Researcher: What is the target, and where does the binder sit?

Modeller: It is a plant (S)-hydroxynitrile lyase. The binder, a nanobody, sits against a surface made mostly of loops and a short strand. All structures and outcomes here are computed predictions, and real binding may differ.

Researcher: The target sequence is: MCSRSPNPEAQKKHFVLVHGAGHGAWCWYKLSALLTSAGHNVTALDLAASGDNPKQINQVHCFADYVEPLIEFMESLPPDERVILVGHSMGGAGISIAMERFPEKISAAVFATALMPGPAISYLTIFEEVSSRLEFMDSQYRFDKGLNNPPTSAIFGPQRMTSVFYQLSPPEDLALALSSLRFFPLFDEEIKLTKEKYGSVPRVYIVCDQDLTIGEDVQRWMIKENPPHEVKMINGSDHMLMFSKPQEFFSTLQEISDQYS

The starting nanobody is: QVQLVESGGGLVQAGGSLRLSCAASGITFDIQAMGWYRQAPGKERELVAGITTYDGTLYYADSVKGRFTISRDNAKNTVYLQMNSLKPEDTAVYYCAAYVPDRGLYTYWGQGTQVTVSS

Computed backbone of the complex, before any changes:
């Protein structure tokens, strides 16, 4: 029987989704379903000591340890494959490292209300700006280097998750998060990013205007100090845009994938 | 605010034992760790022992390992320091500390309790 491709202009893309602090691949379940239903390949990673990754947080000493799953994945890509790399929150630091290591394998990097360090603005500068504006509330520290040293990792508490991260997200997604959250590392390590490598990758920042963790003013400050190729906005989203605005996030990613090959 | 109240100090002969207690009150839900420091005359304050809130991880100075034991009663927000096999060099003012997030990490201190170990 004669058949034709229903959409011969549709191009299958490969989205690689990188979670933020304390989260894991599980946080992408809605977005992954949407992208897959639209015909795309989706890889949602667990960074070290995150989600179902078997490492314990006390085995994660530096960014290299933390992002090892992402680096190994990027190394495994066929030499002619390019991906759309999406980082949420702290995952922005992770994808930035991948942009520096594998710029030729990334067709676009998407910073979804994320930390966006660059050659002119360091990770630690951004981290200090974000952390100085937030109350820790019922979150907890670990001190793997002893009490005479700064804490080495943290886990967000239920009150902070409810009021600052998920305040516009469905309650069932908050319940998933509270049952799945793990410790995330607190590094005092800088990330070296160059105009030559990191700067060669097209970047898109997605602004979330109701984000109470990384306020819009901080998001726009990072954009000003480290201008991306494009800025997109999702109105009415909390910090967890994959939960509070999954359809809008999906539509925005489709626009980005159509613009960047 | 966190308020810390120590008790249990005193005079003891070398080889003896003492048990220190520290009760935390006030806004205690965000205490990340509690512990004991000591300061002998002419010396800097040093960490003796500590315990984290989340997983109960224990910390000891090398000079007290095997002799001192820190423990915690979470229901009472109280930490204890059992000091055995005391030596004259353990003589110091012992301070309770509680570690709380405040633009990084801030340490609340108790008033201190004197421990004197006679030879």
């Amino acid at each position: 029987m004669c058949s034709r491709s229903p959409n011969p202009e549709a191009q299958k893309k490969h989205f690689v989704l990188v979670h933020g602090a304390g989260h894991g691949a599980w946080c992408w379940y809605k977005l992954s379903a949407l992208l897959t239903s639209a015909g795309h390949n989706v890889t949602a990673l667990d960074l070290a000591a995150s989600g179902d990754n078997p490492k314990q947080i006390n085995q994660v000493h530096c960014f290299a340890d933390y992002v090892e799953p992402l680096i190994e994945f990027m190394e495994s890509l066929p030499p002619d494959e390019r991906v759309i790399l999406v980082g949420h929150s702290m995952g922005g630091a992770g994808i930035s490292i991948a942009m520096e290591r594998f710029p030729e394998k990334i067709s676009a990097a998407v910073f979804a209300t994320a930390l966006m360090p660059g050659p002119a603005i360091s990770y630690l500068t951004i981290f200090e700006e974000v952390s100085s504006r937030l109350e820790f509330m019922d979150s907890q520290y670990r001190f793997d280097k002893g009490l005479n040293n700064p804490p080495t990792s943290a886990i967000f508490g239920p009150q902070r998750m409810t009021s600052v991260f998920y305040q516009l997200s469905p309650p069932e997604d908050l319940a998933l998060a509270l049952s799945s959250l793990r410790f995330f590392p607190l590094f005092d390590e800088e990330i070296k990013l160059t105009k030559e490598k990191y700067g060669s990758v097209p970047r898109v920042y997605i602004v979330c205007d109701q984000d109470l963790t990384i306020g819009e003013d901080v998001q726009r400050w990072m954009i000003k100090e480290n201008p991306p190729h494009e800025v997109k906005m999702i109105n009415g989203s909390d910090h967890m845009l994959m939960f509070s605005k999954p359809q809008e996030f999906f539509s925005t990613l489709q626009e980005i994938s159509d613009q960047y090959s | 605010q966190v308020q810390l109240v120590e008790s249990g100090g005193g005079l003891v002969q070398a080889g003896g034992s003492l048990r220190l207690s520290c009760a935390a009150s006030g806004i205690t839900f965000d205490i990340q760790a509690m512990g004991w420091y000591r300061q002998a005359p002419g010396k800097e304050r040093e960490l003796v022992a500590g315990i984290t809130t989340y997983d109960g991880t224990l910390y000891y100075a090398d000079s007290v390992k095997g002799r001192f034991t820190i423990s915690r009663d979470n229901a009472k927000n109280t930490v204890y320091l059992q000091m055995n096999s005391l030596k004259p060099e353990d003589t110091a003012v012992y301070y309770c500390a509680a570690y709380v997030p405040d633009r990084g990490l801030y340490t609340y201190w108790g008033q201190g309790t004197q421990v004197t170990v006679s030879s």

Numbering is sequential along each chain, not an antibody scheme. We compare each design with the best so far, the reference. Does D102V+T107R damage binding?

Modeller: It doesn't; predicted binding improves. Both swaps are in CDR3. Position 102 has no steady target contact as aspartate or valine. Thr107 has none either, but the longer arginine just reaches the target's Leu147 and Asn148. That reach or the lost negative charge may help, though the swaps can't be credited separately. Both enter the reference.

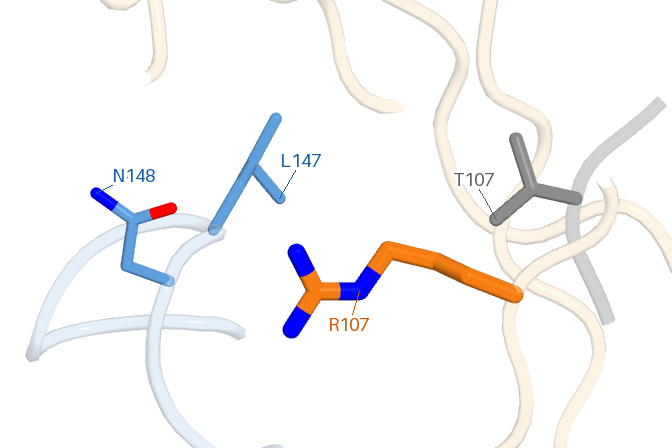
T107R beside target Leu147 and Asn148, with the old side chain gray, the new one orange and target residues blue. Throughout, dashed lines are the polar contacts of just the one model drawn; the discussion ignores those that don't recur across predictions.

Researcher: Does P101A show enhanced affinity over the reference?

Modeller: No, predicted affinity is comparable. At this CDR3 position, alanine rests against the target's Phe136 and Tyr141, as proline does. The binder's Val102 gains a backbone hydrogen bond with target Phe136, and its Arg103 a salt bridge with target Glu135, without net benefit. Proline stays.

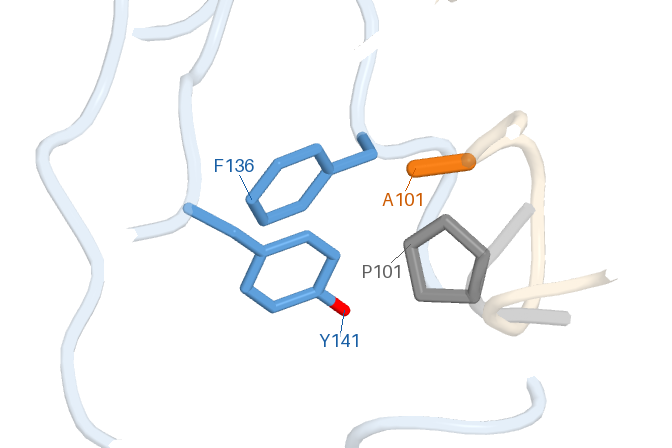
P101A with target Phe136 and Tyr141.

Researcher: T52E: good idea or bad idea for binding?

Modeller: Good idea; predicted affinity rises sharply. In CDR2, Thr52 only grazes the target's Phe143, while the longer glutamate lies against it. The binder's Ala33 also meets that ring, Phe29 gains contact with target Asp138, and Arg107 hydrogen-bonds to the target's Leu147 backbone. Binder Gln32 loses a hydrogen bond and Pro101 leaves target Tyr141, but a snugger fit around Phe143 plausibly outweighs that. T52E joins the reference.

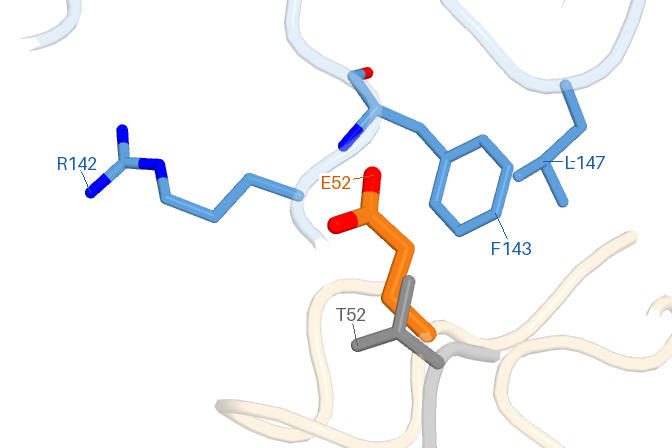
T52E with target Arg142, Phe143 and Leu147.

Researcher: Assess whether P101A damages binding in this new reference.

Modeller: It does; predicted binding suffers badly. Pro101 now only brushes the target's Met137. Alanine contacts target Phe136 and Tyr141, and the Val102 backbone bond reappears, but the binder loses Phe29's contact with Asp138 and Arg107's bond to Leu147. Both arrived with T52E, so proline's rigidity may support that particular arrangement. We keep it.

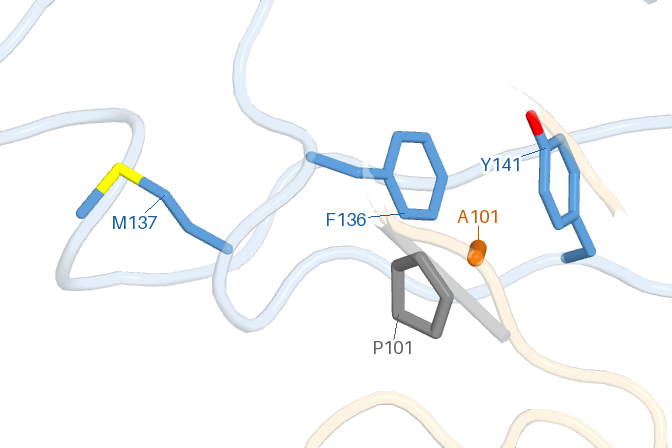
P101A with target Phe136, Met137 and Tyr141.

Researcher: Does R103I enhance affinity?

Modeller: No, predicted affinity is greatly diminished. Arg103 in CDR3 lies along the target's Arg133 and hydrogen-bonds to the backbone of Ser132 and Arg133. Isoleucine is shorter and its side chain cannot donate hydrogen bonds, which probably matters here. The variant has no reliably predicted placement, so its contacts are unknown. Arginine stays.

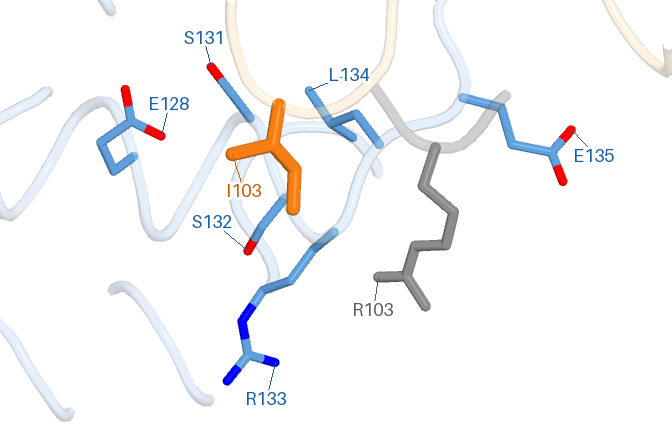
R103I laid onto the reference's pose, near target Ser132, Arg133 and Glu135.

Researcher: Is Y99L a good idea or a bad one?

Modeller: Bad idea; modelled binding drops steeply. Tyr99 in CDR3 presses against the target's Phe143 and hydrogen-bonds to the backbone of Leu147 and Asn149. Leucine keeps the hydrophobic contact but has no hydroxyl for those bonds. Binder Phe29 and Ala33 also lose packing, and gains elsewhere, including a salt bridge from Asp55 to target Arg142, don't compensate. The reference is unchanged.

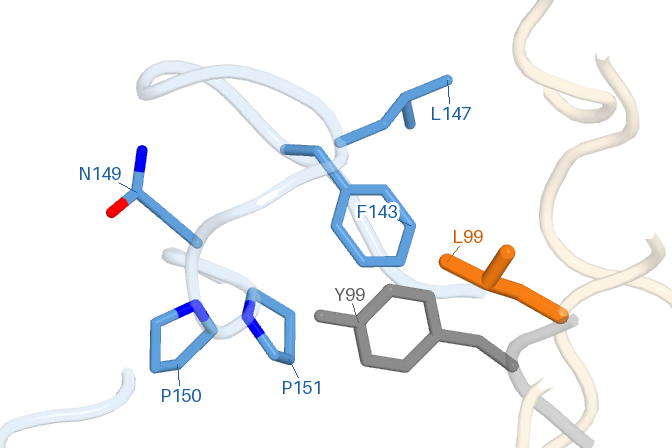
Y99L with target Phe143, Leu147 and Asn149.

Researcher: Does R107Q damage binding?

Modeller: It does; binding is predicted to be much weaker. Arg107 hydrogen-bonds to the target's Leu147 backbone, whereas glutamine only skims that residue. Being polar is apparently not enough, and arginine's length or charge seems needed. It stays.

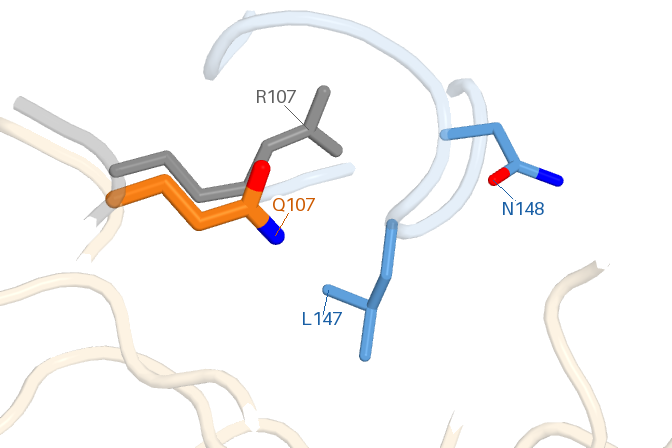
R107Q with target Leu147 and Asn148.

Researcher: Does the Y106E variant show enhanced affinity?

Modeller: Yes, predicted affinity is enhanced. Neither tyrosine nor glutamate at this CDR3 position has a steady target contact, so the contacts don't explain the gain. An effect on loop shape or overall charge is possible. Y106E is carried forward.

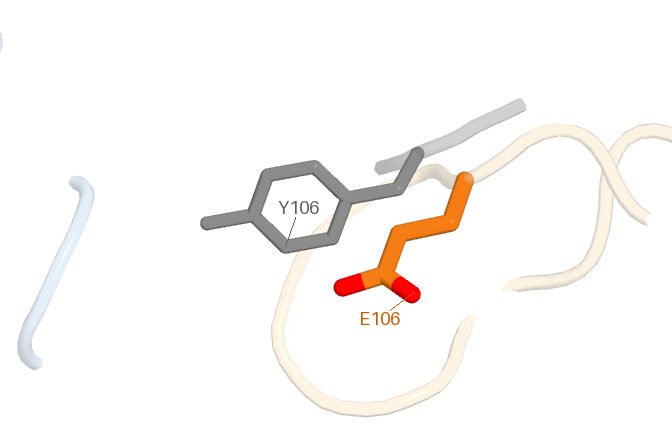
Y106E, with no target residue close enough to draw.

Researcher: F29S+Y99L: good or bad for binding?

Modeller: Bad; predicted binding falls a long way. Phe29 in CDR1 covers the target's Met137 and Asp138, and the small serine holds neither. Leu99 still meets target Phe143 but lacks tyrosine's bond to the Leu147 backbone. The framework's Tyr37 loses its bond there too, and Ala33 leaves Phe143, although Gln32 gains contacts. This design can't divide the loss between the swaps, and neither is kept.

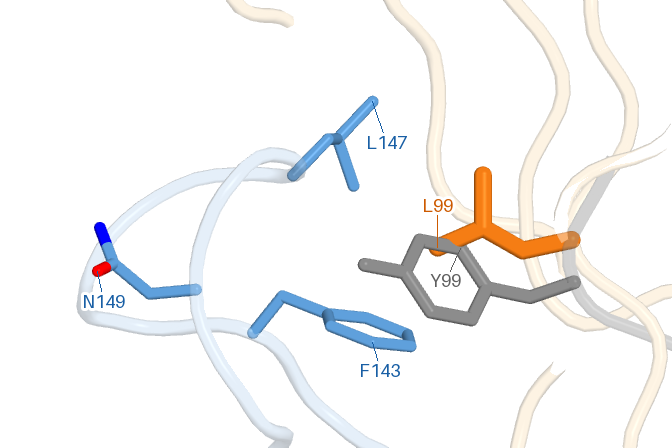
Y99L, from the F29S+Y99L design, with target Phe143, Leu147 and Asn149.

Researcher: Assess whether P101A damages binding with Glu106 in place.

Modeller: It does; predicted binding suffers heavily. Alanine again trades proline's light touch on target Met137 for Phe136 and Tyr141. Other contacts appear, including the Val102 backbone bond, but binder Phe29 again loses target Asp138. Extra contacts evidently need not mean a better fit. Proline remains.

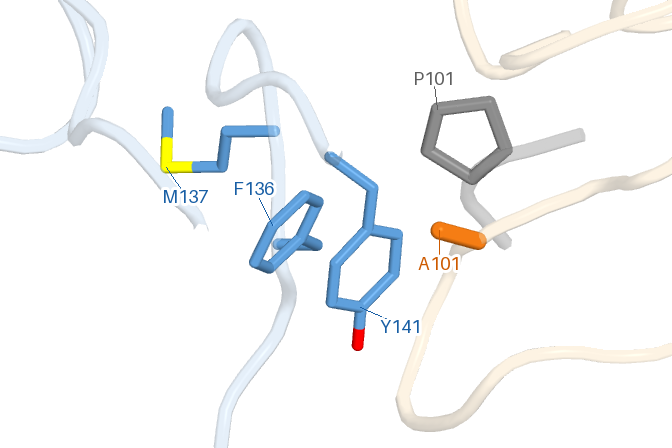
P101A in the Glu106 background, with target Phe136, Met137 and Tyr141.

Researcher: Does Y99L alone enhance affinity over this reference?

Modeller: No, predicted affinity is diminished. Leucine keeps contact with target Phe143, but the bonds from binder positions 99 and 37 to the Leu147 backbone vanish, as does Ala33's contact with Phe143. The drop is milder than with F29S included, suggesting that losing Phe29 adds its own cost. Tyrosine stays.

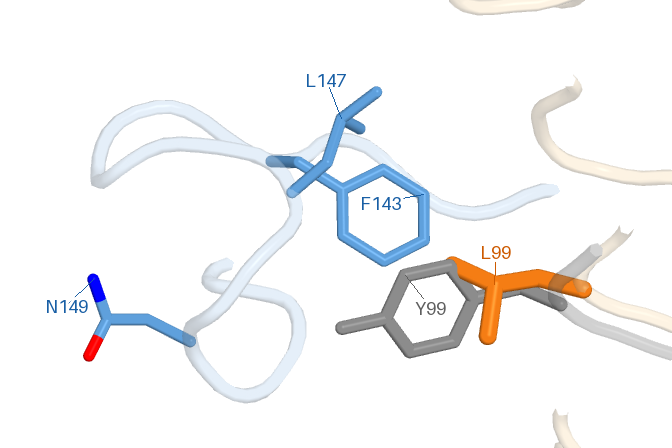
Y99L alone, with target Phe143, Leu147 and Asn149.

Researcher: Good idea or bad idea: F29H?

Modeller: Bad idea; expected binding drops sharply. Histidine retains contact with the target's Met137 but not Asp138. Binder Tyr37 loses its hydrogen bond to target Asn148, while the framework's Leu47 gains packing there. A smaller, more polar ring seems a poor substitute, so phenylalanine stays.

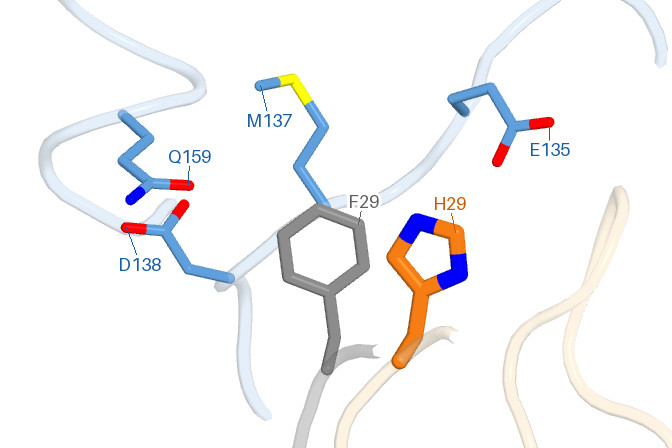
F29H with target Glu135, Met137, Asp138 and Gln159.

Researcher: Does D30S+L58T damage binding?

Modeller: It does; predicted binding suffers. Position 30 in CDR1 and position 58 in CDR2 have no steady target contact before or after, and binder Gln32 even gains contact with target Phe143. The contacts don't explain the loss or show which swap causes it. Neither is kept.

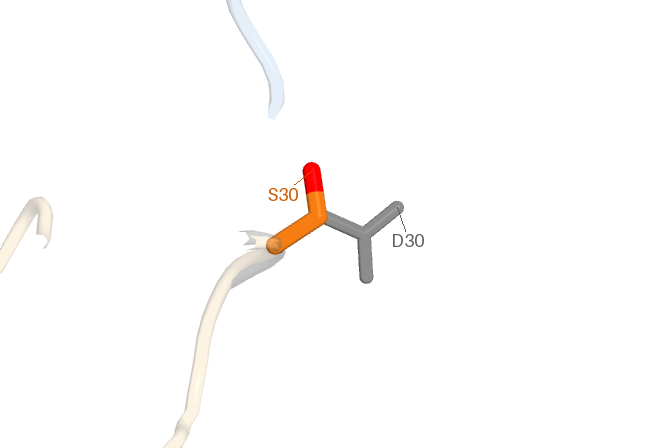
D30S, from the D30S+L58T design, with no target residue close enough to draw.

Researcher: Does F29E show enhanced affinity?

Modeller: No, modelled affinity is far lower. Glutamate holds neither Met137 nor Asp138 on the target, and its charge may be repelled by that aspartate. Tyr37's bond to target Asn148 also goes, despite new packing by binder Gln32 and Pro101. Together with serine and histidine, this suggests the position needs hydrophobic bulk. Phe29 stays.

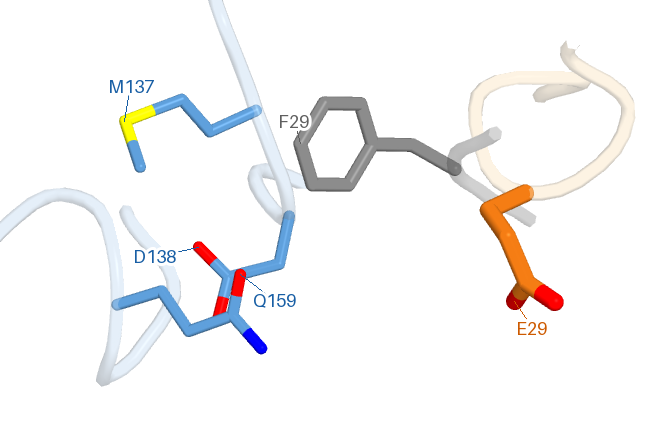
F29E with target Met137, Asp138 and Gln159.

Researcher: Is D55P a good or bad idea?

Modeller: Bad idea; predicted binding drops. At this CDR2 position, aspartate and proline both make only glancing contact with the target's Arg142, so contacts explain little. Proline may strain the loop or forfeit a loose charge attraction. Aspartate stays.

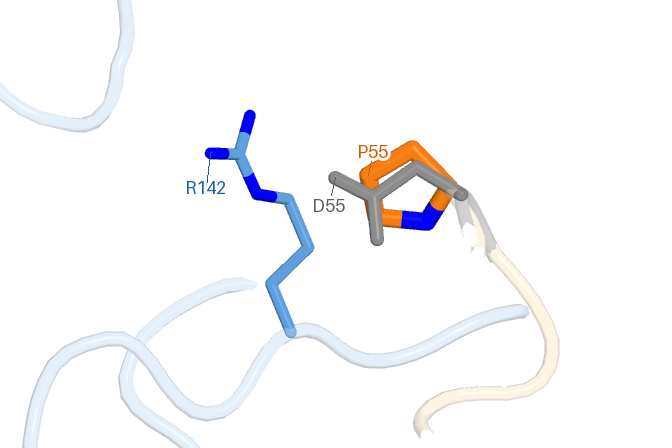
D55P with target Arg142.

Researcher: Which design is best overall?

Modeller: The one carrying T52E+D102V+Y106E+T107R. It is predicted to bind far better than the start, with a confidently modelled interface.

Its sequence is: QVQLVESGGGLVQAGGSLRLSCAASGITFDIQAMGWYRQAPGKERELVAGIETYDGTLYYADSVKGRFTISRDNAKNTVYLQMNSLKPEDTAVYYCAAYVPVRGLERYWGQGTQVTVSS

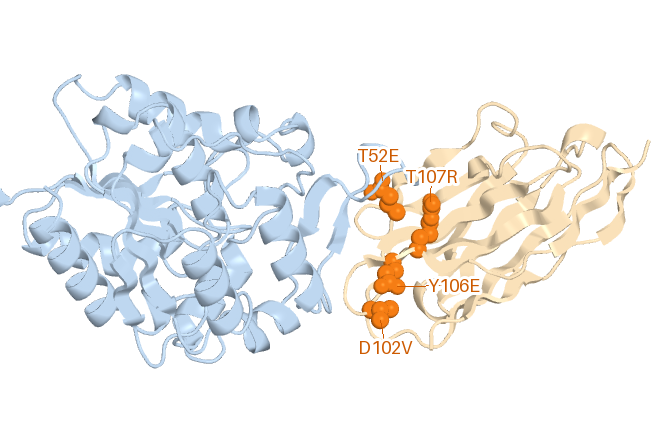
The final complex, with the target pale blue, the binder pale orange and side chains that differ from the start as orange spheres.

Researcher: What does this target want from a binder?

Modeller: The predictions favor close packing around the target's Phe143, supplied by binder Ala33, Glu52, Tyr99 and Leu105. They also favor long polar side chains that reach exposed target backbone: Glu52 and Tyr59 to Phe143; Tyr37, Tyr99 and Arg107 to Leu147; and Arg103 to Ser132. Binder Gln32 and Tyr54 cover the target's strand around Gln140, though neither is tested by a swap.

Position 29 does best with a large hydrophobic ring over target Met137 and Asp138, and position 101 with proline once Glu52 is present. Glu106 helps without steady contact. The predictions argue against small or polar residues at 29, leucine at 99, shortening either arginine, proline at 55, and assuming that residues outside the interface are free to change.